Mutations in a minibinder against a DUF465 domain-containing protein

The target is a DUF465 domain-containing protein from Hyphomicrobiales.

Target sequence: MPKVDVLNLELARARQRVKRAEISLNHAKEMLDEECGVGINLTLCSRIRSEKKRVAEARKRLMKIAPTASA

Starting binder sequence: SEMVREAEAEAKEIIAILEKKLKKEKGKGKKGSKKYKKLFSQYQDVKGILAWLRKVADSGDPDDERVLRKLRRQARKILKEIQ

Predicted structure:
């Protein structure tokens, strides 16, 4: 593959990872506004922390590939 | 933090009440009753809250604080139901 095609594929994949991580984080946060049982609430707290880390890491990887795309 | 210590003290108090009520129902031979099962479920919920509180250091994370407030409200609701 040409280098430009490889870079474009990497960029698309990095953007997709950010998008998926952000969607997953938003789902978990929306559930905090619902009346859930104690067990679910305990799980959501840990999940939100993990999802925030995944969003941060995905954004870092995107920034390393295409700094202007993350601005 | 003071909020976490307050929540822990509240949870311990509720657990003590639930243990007393569970013992009383068991002594009456009502271990299989709907009342006993509900009390045991509430007991397990508050024990889970207490375990969570002990693992949550003062993180400063706003989402942890939101969950803490939600769990405190749930524990206080249990207390109101069992009084």
């Amino acid at each position: 593959m040409p280098k430009v095609d490889v870079l474009n594929l990497e960029l698309a994949r990095a953007r997709q990872r950010v998008k998926r991580a952000e969607i997953s984080l938003n789902h978990a946060k929306e559930m905090l506004d619902e009346e859930c049982g104690v067990g679910i609430n305990l799980t959501l707290c840990s999940r939100i922390r993990s999802e925030k880390k995944r969003v941060a890491e995905a954004r870092k990887r995107l920034m390393k590939i295409a700094p202007t795309a993350s601005a | 933090s003071e909020m976490v210590r307050e929540a822990e003290a509240e949870a311990k108090e509720i657990i003590a009440i639930l243990e007393k009520k569970l013992k009383k129902e068991k002594g009456k031979g009502k271990k299989g009753s709907k009342k006993y099962k509900k009390l045991f479920s509430q007991y397990q919920d508050v024990k889970g809250i207490l375990a969570w509180l002990r693992k949550v250091a003062d993180s400063g994370d706003p989402d942890d604080e939101r969950v803490l407030r939600k769990l405190r409200r749930q524990a206080r609701k249990i207390l109101k139901e069992i009084q």

All structures and outcomes here are computed predictions, and none has been tested by experiment.

Step 1. A16E against the target: no predicted effect. Binder position 16 lies in helix 1, and neither alanine nor glutamate makes a lasting contact with the target there. The starting sequence remains the working design.

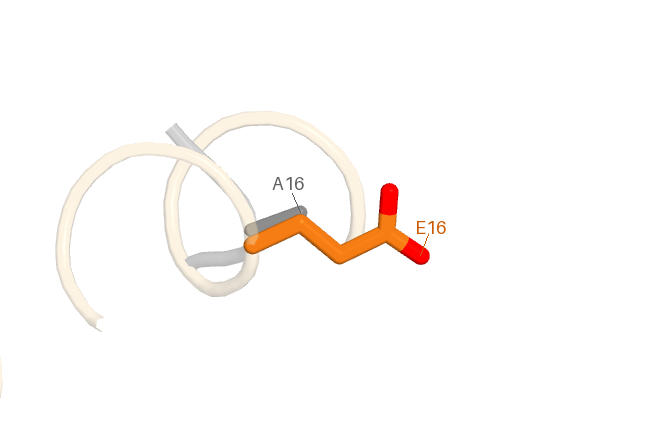
A16E, with no target residue near enough to draw; close-ups show the old side chain in gray, the new one in orange and any target residues in blue. Here and below, any dashes link polar atoms that lie close in one sampled model; the text goes by what most predictions agree on, which may be fewer bonds.

Step 2. The predicted outcome of Q74N is a gain in binding. In helix 3, both amides hydrogen bond to the backbone of target C36 and to target N41, and both rest against target V38. Nearby, binder K70 trades a backbone hydrogen bond with target L32 for packing against it. The shorter amide may fit the site more comfortably, though the contacts alone do not explain the gain. Q74N is carried forward.

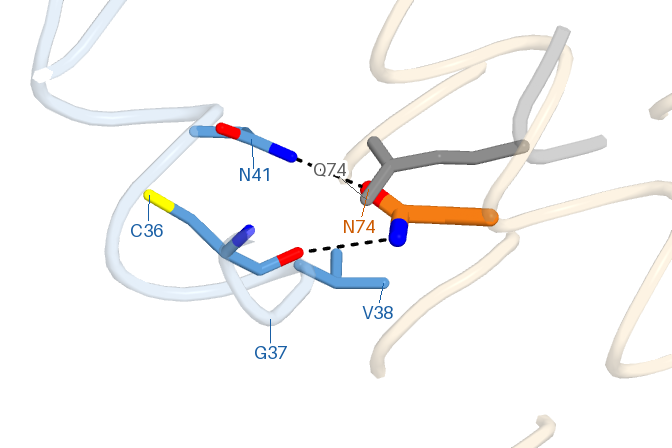
Q74N with target C36, G37, V38 and N41.

Step 3. D61L+K70T is evaluated for its effect on binding, and the computed call is unfavorable. Binder loop residue 61 loses its marginal contact with target K52. In helix 3, K70 hydrogen bonds to target N41 and the backbone of target M31 and E34, whereas threonine only leans on E34. The binder shifts, and its D64 loses a salt bridge to target R49. Threonine probably lacks the reach of lysine, but either mutation could be responsible. Both are dropped.

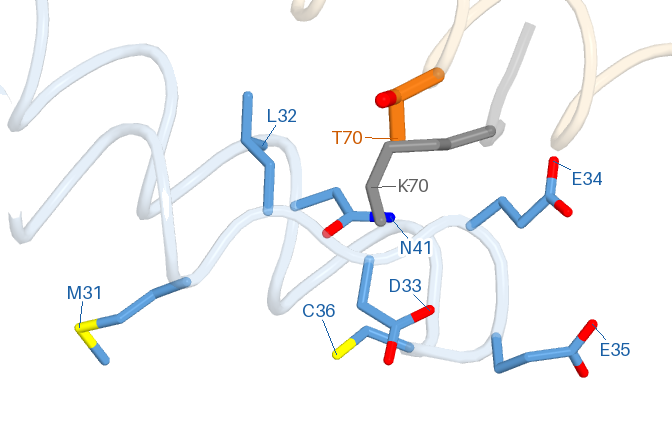
K70T with target M31 through C36 and N41.

Step 4. After L71F, the predicted affinity is much lower. The helix 3 leucine sits against target N41 and L42, while with phenylalanine the binder cannot be placed reliably on the target. A rigid ring may be too bulky here, although there are no dependable new contacts to confirm this. L71 stays.

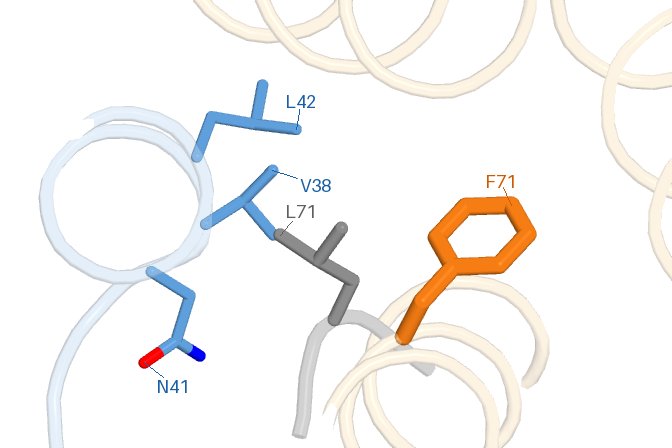
L71F with target V38, N41 and L42.

Step 5. The short version for N74D: binding is predicted to be worse. Aspartate keeps the contacts with target V38 and N41 but loses the hydrogen bond to the target C36 backbone, and binder K70 loses its bond to target N41. The likely reason is that a backbone carbonyl needs a donor, which an amide supplies and a carboxylate cannot. The working design keeps N74.

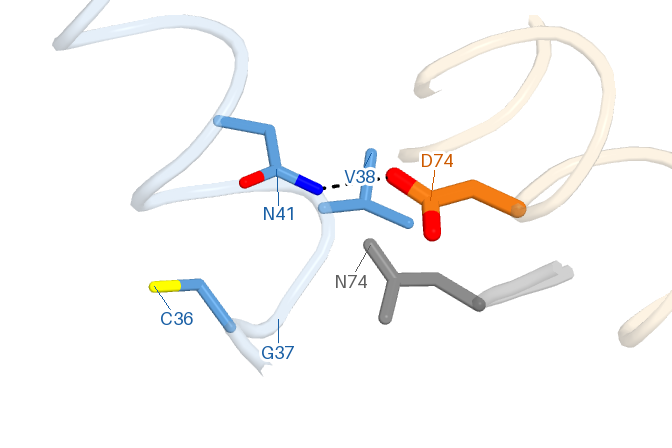
N74D with target C36, G37, V38 and N41.

Step 6. V67G against the target: predicted to be favorable. Valine in helix 3 packs against target L44 and C45, while glycine only grazes target L32 and C45. Binder D63 now settles against target K29 and I48, and binder K70 moves a backbone hydrogen bond from target M31 to L32. Glycine usually costs helix stability, but removing the side chain may let its neighbors seat better. V67G joins the working design.

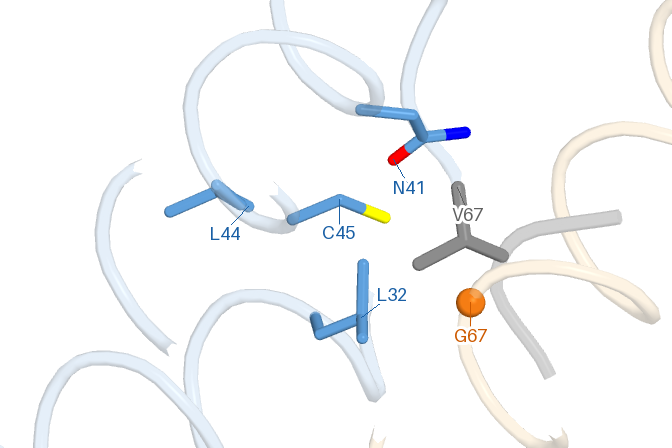
V67G with target L32, N41, L44 and C45.

Step 7. The modelled outcome of D45A is no real change in binding. Both side chains touch target V38 from helix 2, which suggests that this nonpolar contact does not need the carboxylate. Elsewhere, binder K55 gains a backbone hydrogen bond with target R49, and binder R73 loses a salt bridge to target E35. The mutation is not kept.

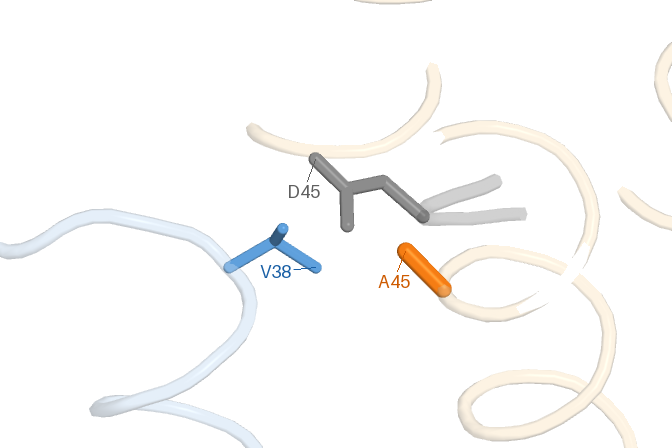
D45A with target V38.

Step 8. G67W is evaluated, and the predicted effect on binding is strongly unfavorable. Where glycine hardly meets the target, tryptophan spreads over target L32, N41, L44, C45 and I48. However, binder D63 stops packing against target K29 and I48, and binder L71 leaves target N41. Together with step 6, this suggests that bulk at position 67 props the helices apart, even when it makes contacts of its own. G67 stays.

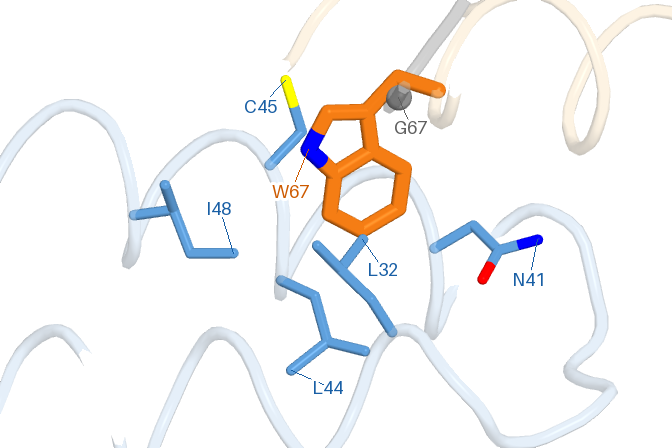
G67W with target L32, N41, L44, C45 and I48.

Step 9. After D61M, the computed affinity is far lower. In the current working design, the loop aspartate forms a salt bridge with target K52, whereas methionine finds no stable partner. Binder D63 also loses its salt bridge to target K29 and its packing with target I48. The charge at position 61 seems to help hold this whole acidic stretch in place, and D61 is retained.

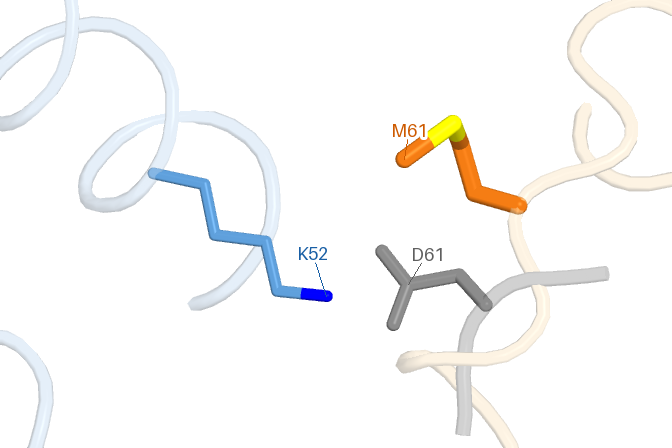
D61M with target K52.

Step 10. The short version for M3F+E65R: better binding is expected. Neither position 3 in helix 1 nor position 65 in helix 3 has a persistent target contact before or after. The only interface change is a lost salt bridge between binder R73 and target E35, so the contacts do not explain the gain. Both mutations are carried forward, with their separate contributions unknown.

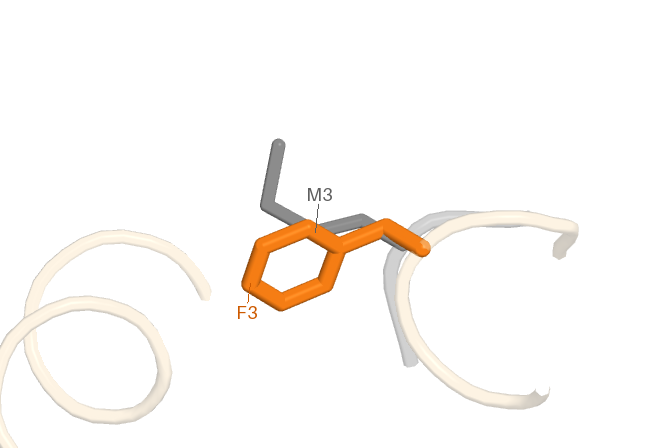
M3F, with no target residue near enough to draw.

Step 11. S59V+N74Q against the target: unfavorable in the prediction. Serine and valine at loop position 59 both only brush target R49. Glutamine at 74 keeps the same contacts as asparagine with target C36, V38 and N41. The result agrees with the preference for the shorter amide in step 2, though valine may also contribute. Neither is adopted.

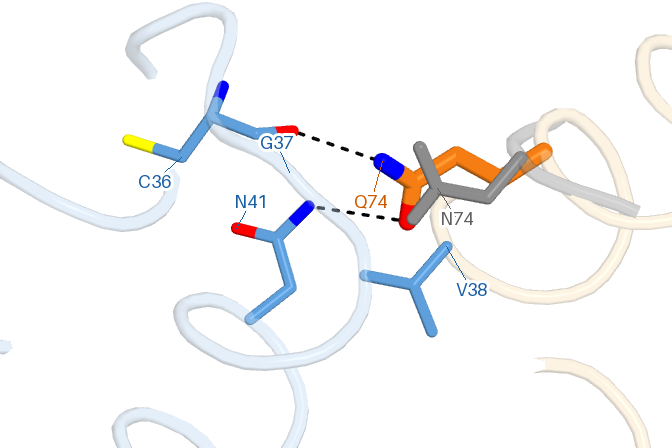
N74Q with target C36, G37, V38 and N41.

Step 12. The predicted outcome of D61V is a large loss of binding. Valine touches target K52 but cannot replace the salt bridge. Binder D63 again loses its pairing with target K29, and binder V56 comes away from target R49. As with methionine, a nonpolar side chain appears to be a poor substitute beside this basic patch. D61 stays.

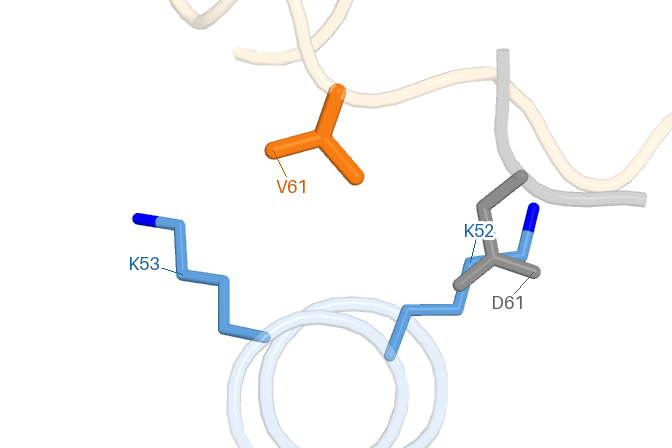
D61V with target K52 and K53, with the old binder laid onto the new pose.

Step 13. D64I+N74T is evaluated for its effect on binding, and the computed call is strongly unfavorable. In helix 3, isoleucine at 64 lies against target C45, I48 and R49 but gives up the salt bridge to R49. Threonine at 74 still meets target V38 but lacks the hydrogen bonds to target C36 and N41. Added packing apparently fails to cover these polar losses, whose individual costs cannot be separated. Both mutations are discarded.

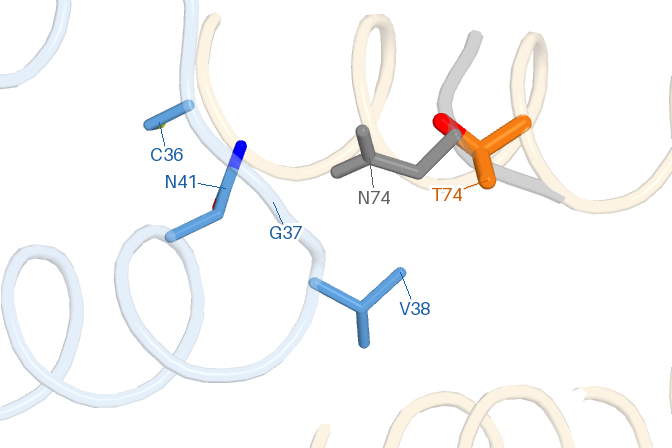
N74T with target C36, G37, V38 and N41.

Step 14. After R66L+K70H, the modelled affinity is lower. Binder R66 in helix 3 forms a salt bridge with target D33 and hydrogen bonds to the target K29 backbone, while leucine only rests against target K29 and L32. Histidine at 70 touches target L32 and D33 without lysine's bond to the L32 backbone. Long, positively charged donors probably suit this edge of the target better. The working design is unchanged.

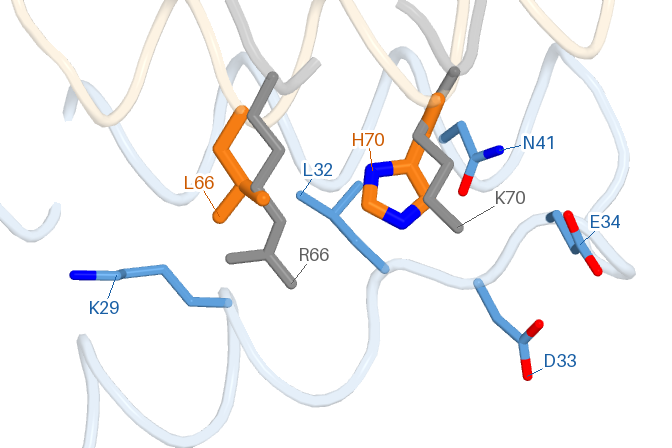
R66L+K70H with target K29, L32, D33, E34 and N41.

Step 15. The short version for V56D+R66M: weaker predicted binding. In helix 2, valine packs against target R49, but aspartate scarcely reaches it despite the complementary charge. Methionine at 66 contacts target L32 and gives up arginine's links to target D33 and the K29 backbone. Either loss could account for the result, and neither mutation is kept.

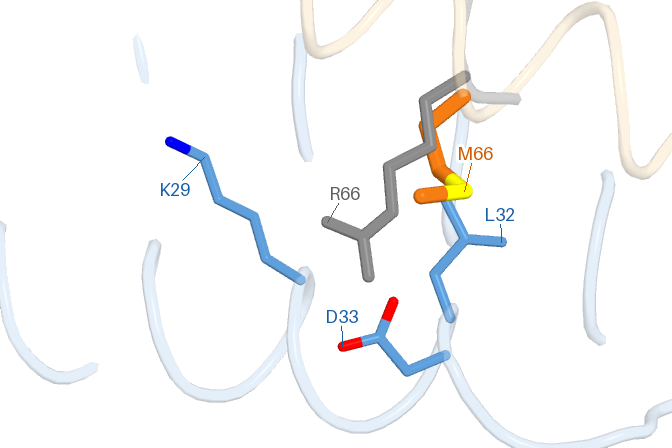
R66M with target K29, L32 and D33.

Step 16. I49R+N74H against the target: predicted to be strongly unfavorable. Binder I49 in helix 2 sits against target V38, whereas arginine only skims target V38 and L42. Histidine at 74 keeps its contact with target V38 but loses the hydrogen bonds to target C36 and N41. Binder D45 also leaves target V38. The pair seems to disturb both the nonpolar cover of this valine and the polar bonds beside it, and it is dropped.

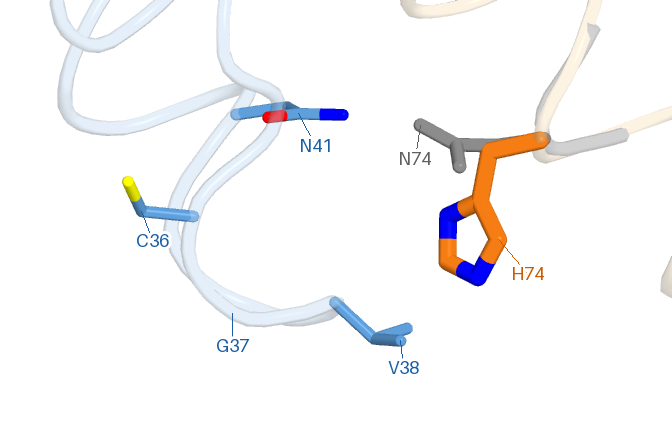
N74H with target C36, G37, V38 and N41.

Step 17. The computed outcome of D45E+I78A is a large loss of binding. Beforehand, binder D45 packs against target V38, and binder I78 in helix 3 lightly touches it. Afterward, no reliable binding arrangement emerges. Glutamate may crowd the site, or alanine may remove support within the binder, but no new contacts are available to distinguish these ideas. D45 and I78 remain.

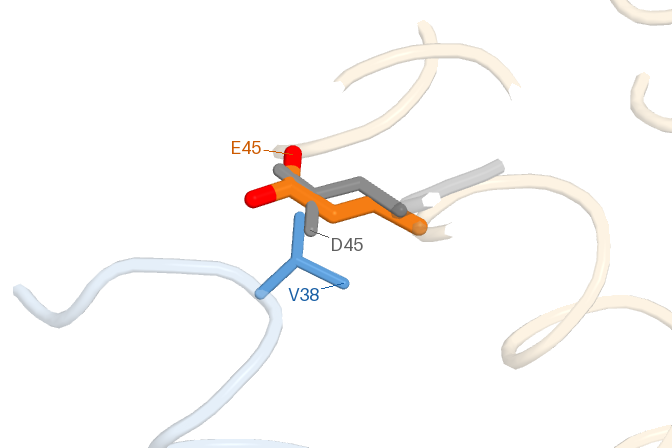
D45E with target V38.

Step 18. L71M is evaluated, and the predicted effect on binding is unfavorable. Methionine keeps leucine's contacts with target N41 and L42 and adds target C45, so lost contacts are not the explanation. Given the result for phenylalanine, the site may prefer leucine's compact, branched shape to a longer or bulkier one. L71 stays.

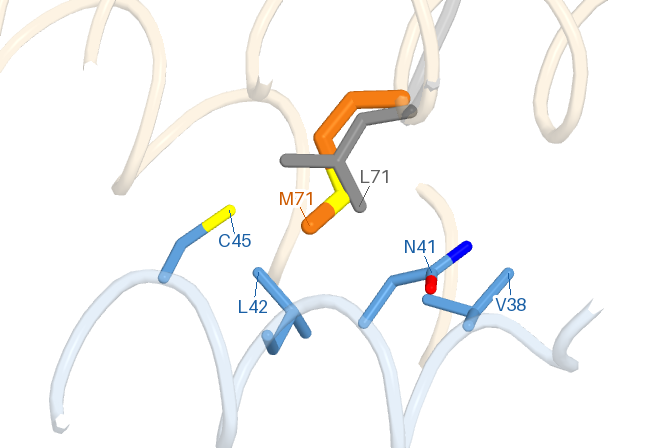
L71M with target V38, N41, L42 and C45.

Step 19. After D61E+K70Y, the expected affinity is much lower. Glutamate preserves the charge at 61, but its salt bridge goes to target R49 instead of K52. Tyrosine at 70 lies along target L32, D33 and E34 without the hydrogen bond to the L32 backbone, and binder D63 loses its salt bridge to target K29. Length may matter as well as charge at 61, although the tyrosine could equally be responsible. Neither mutation is kept.

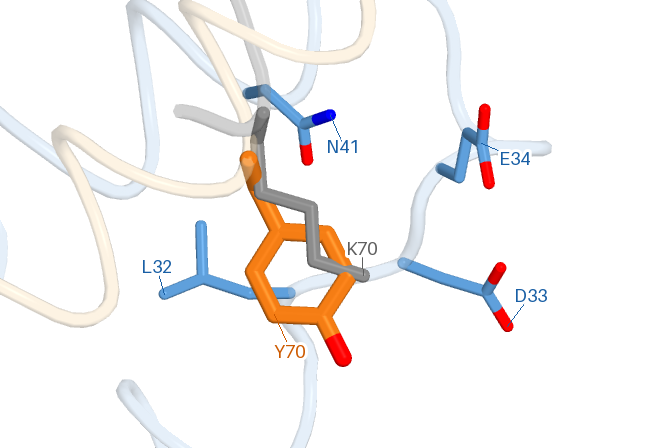
K70Y with target L32, D33, E34 and N41.

The best design overall is the working design from step 10, which carries M3F+E65R+V67G+Q74N. It is predicted to bind far better than the starting design, and its interface is modelled with confidence.

Final binder sequence: SEFVREAEAEAKEIIAILEKKLKKEKGKGKKGSKKYKKLFSQYQDVKGILAWLRKVADSGDPDDRRGLRKLRRNARKILKEIQ

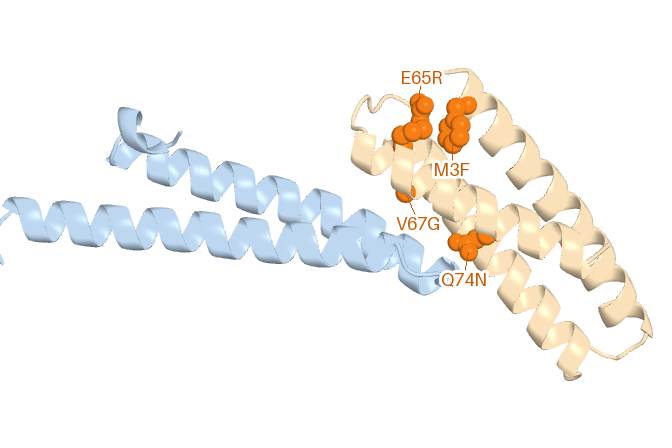
The final complex, with the target in pale blue, the binder in pale orange and the side chains that differ from the start as orange spheres.

The predictions favor a binder with a nonpolar center and specific polar contacts around it. In the center, binder I49 covers target V38, L71 meets target N41 and L42, W52 spans target L42, C45, S46 and R49, and V56 rests against target R49. Leucine is the best of the residues tried at 71, and glycine is the best at 67. Binder position 45 accepts either aspartate or alanine.

At one end, the favored design presents short acidic side chains to the target's basic patch: binder D61 pairs with target K52, D63 with target K29 and K52, and D64 with target R49. Further along helix 3, it uses hydrogen bond donors. Binder R66 reaches target D33 and the K29 backbone, K70 reaches the target L32 backbone, and the short amide of N74 links target C36 and N41. The roles of binder W52 and D63 rest on modelled contacts alone, and those of I49, V56, D64, R66 and K70 are tested only through paired mutations. Binder F3 and R65 are favored as a pair for reasons the interface does not reveal.

The predictions argue against nonpolar residues at binder position 61, large aromatic rings at 67 or 71, and loss of the amide at 74. More generally, they disfavor giving up this interface's key salt bridges and backbone hydrogen bonds in exchange for extra packing.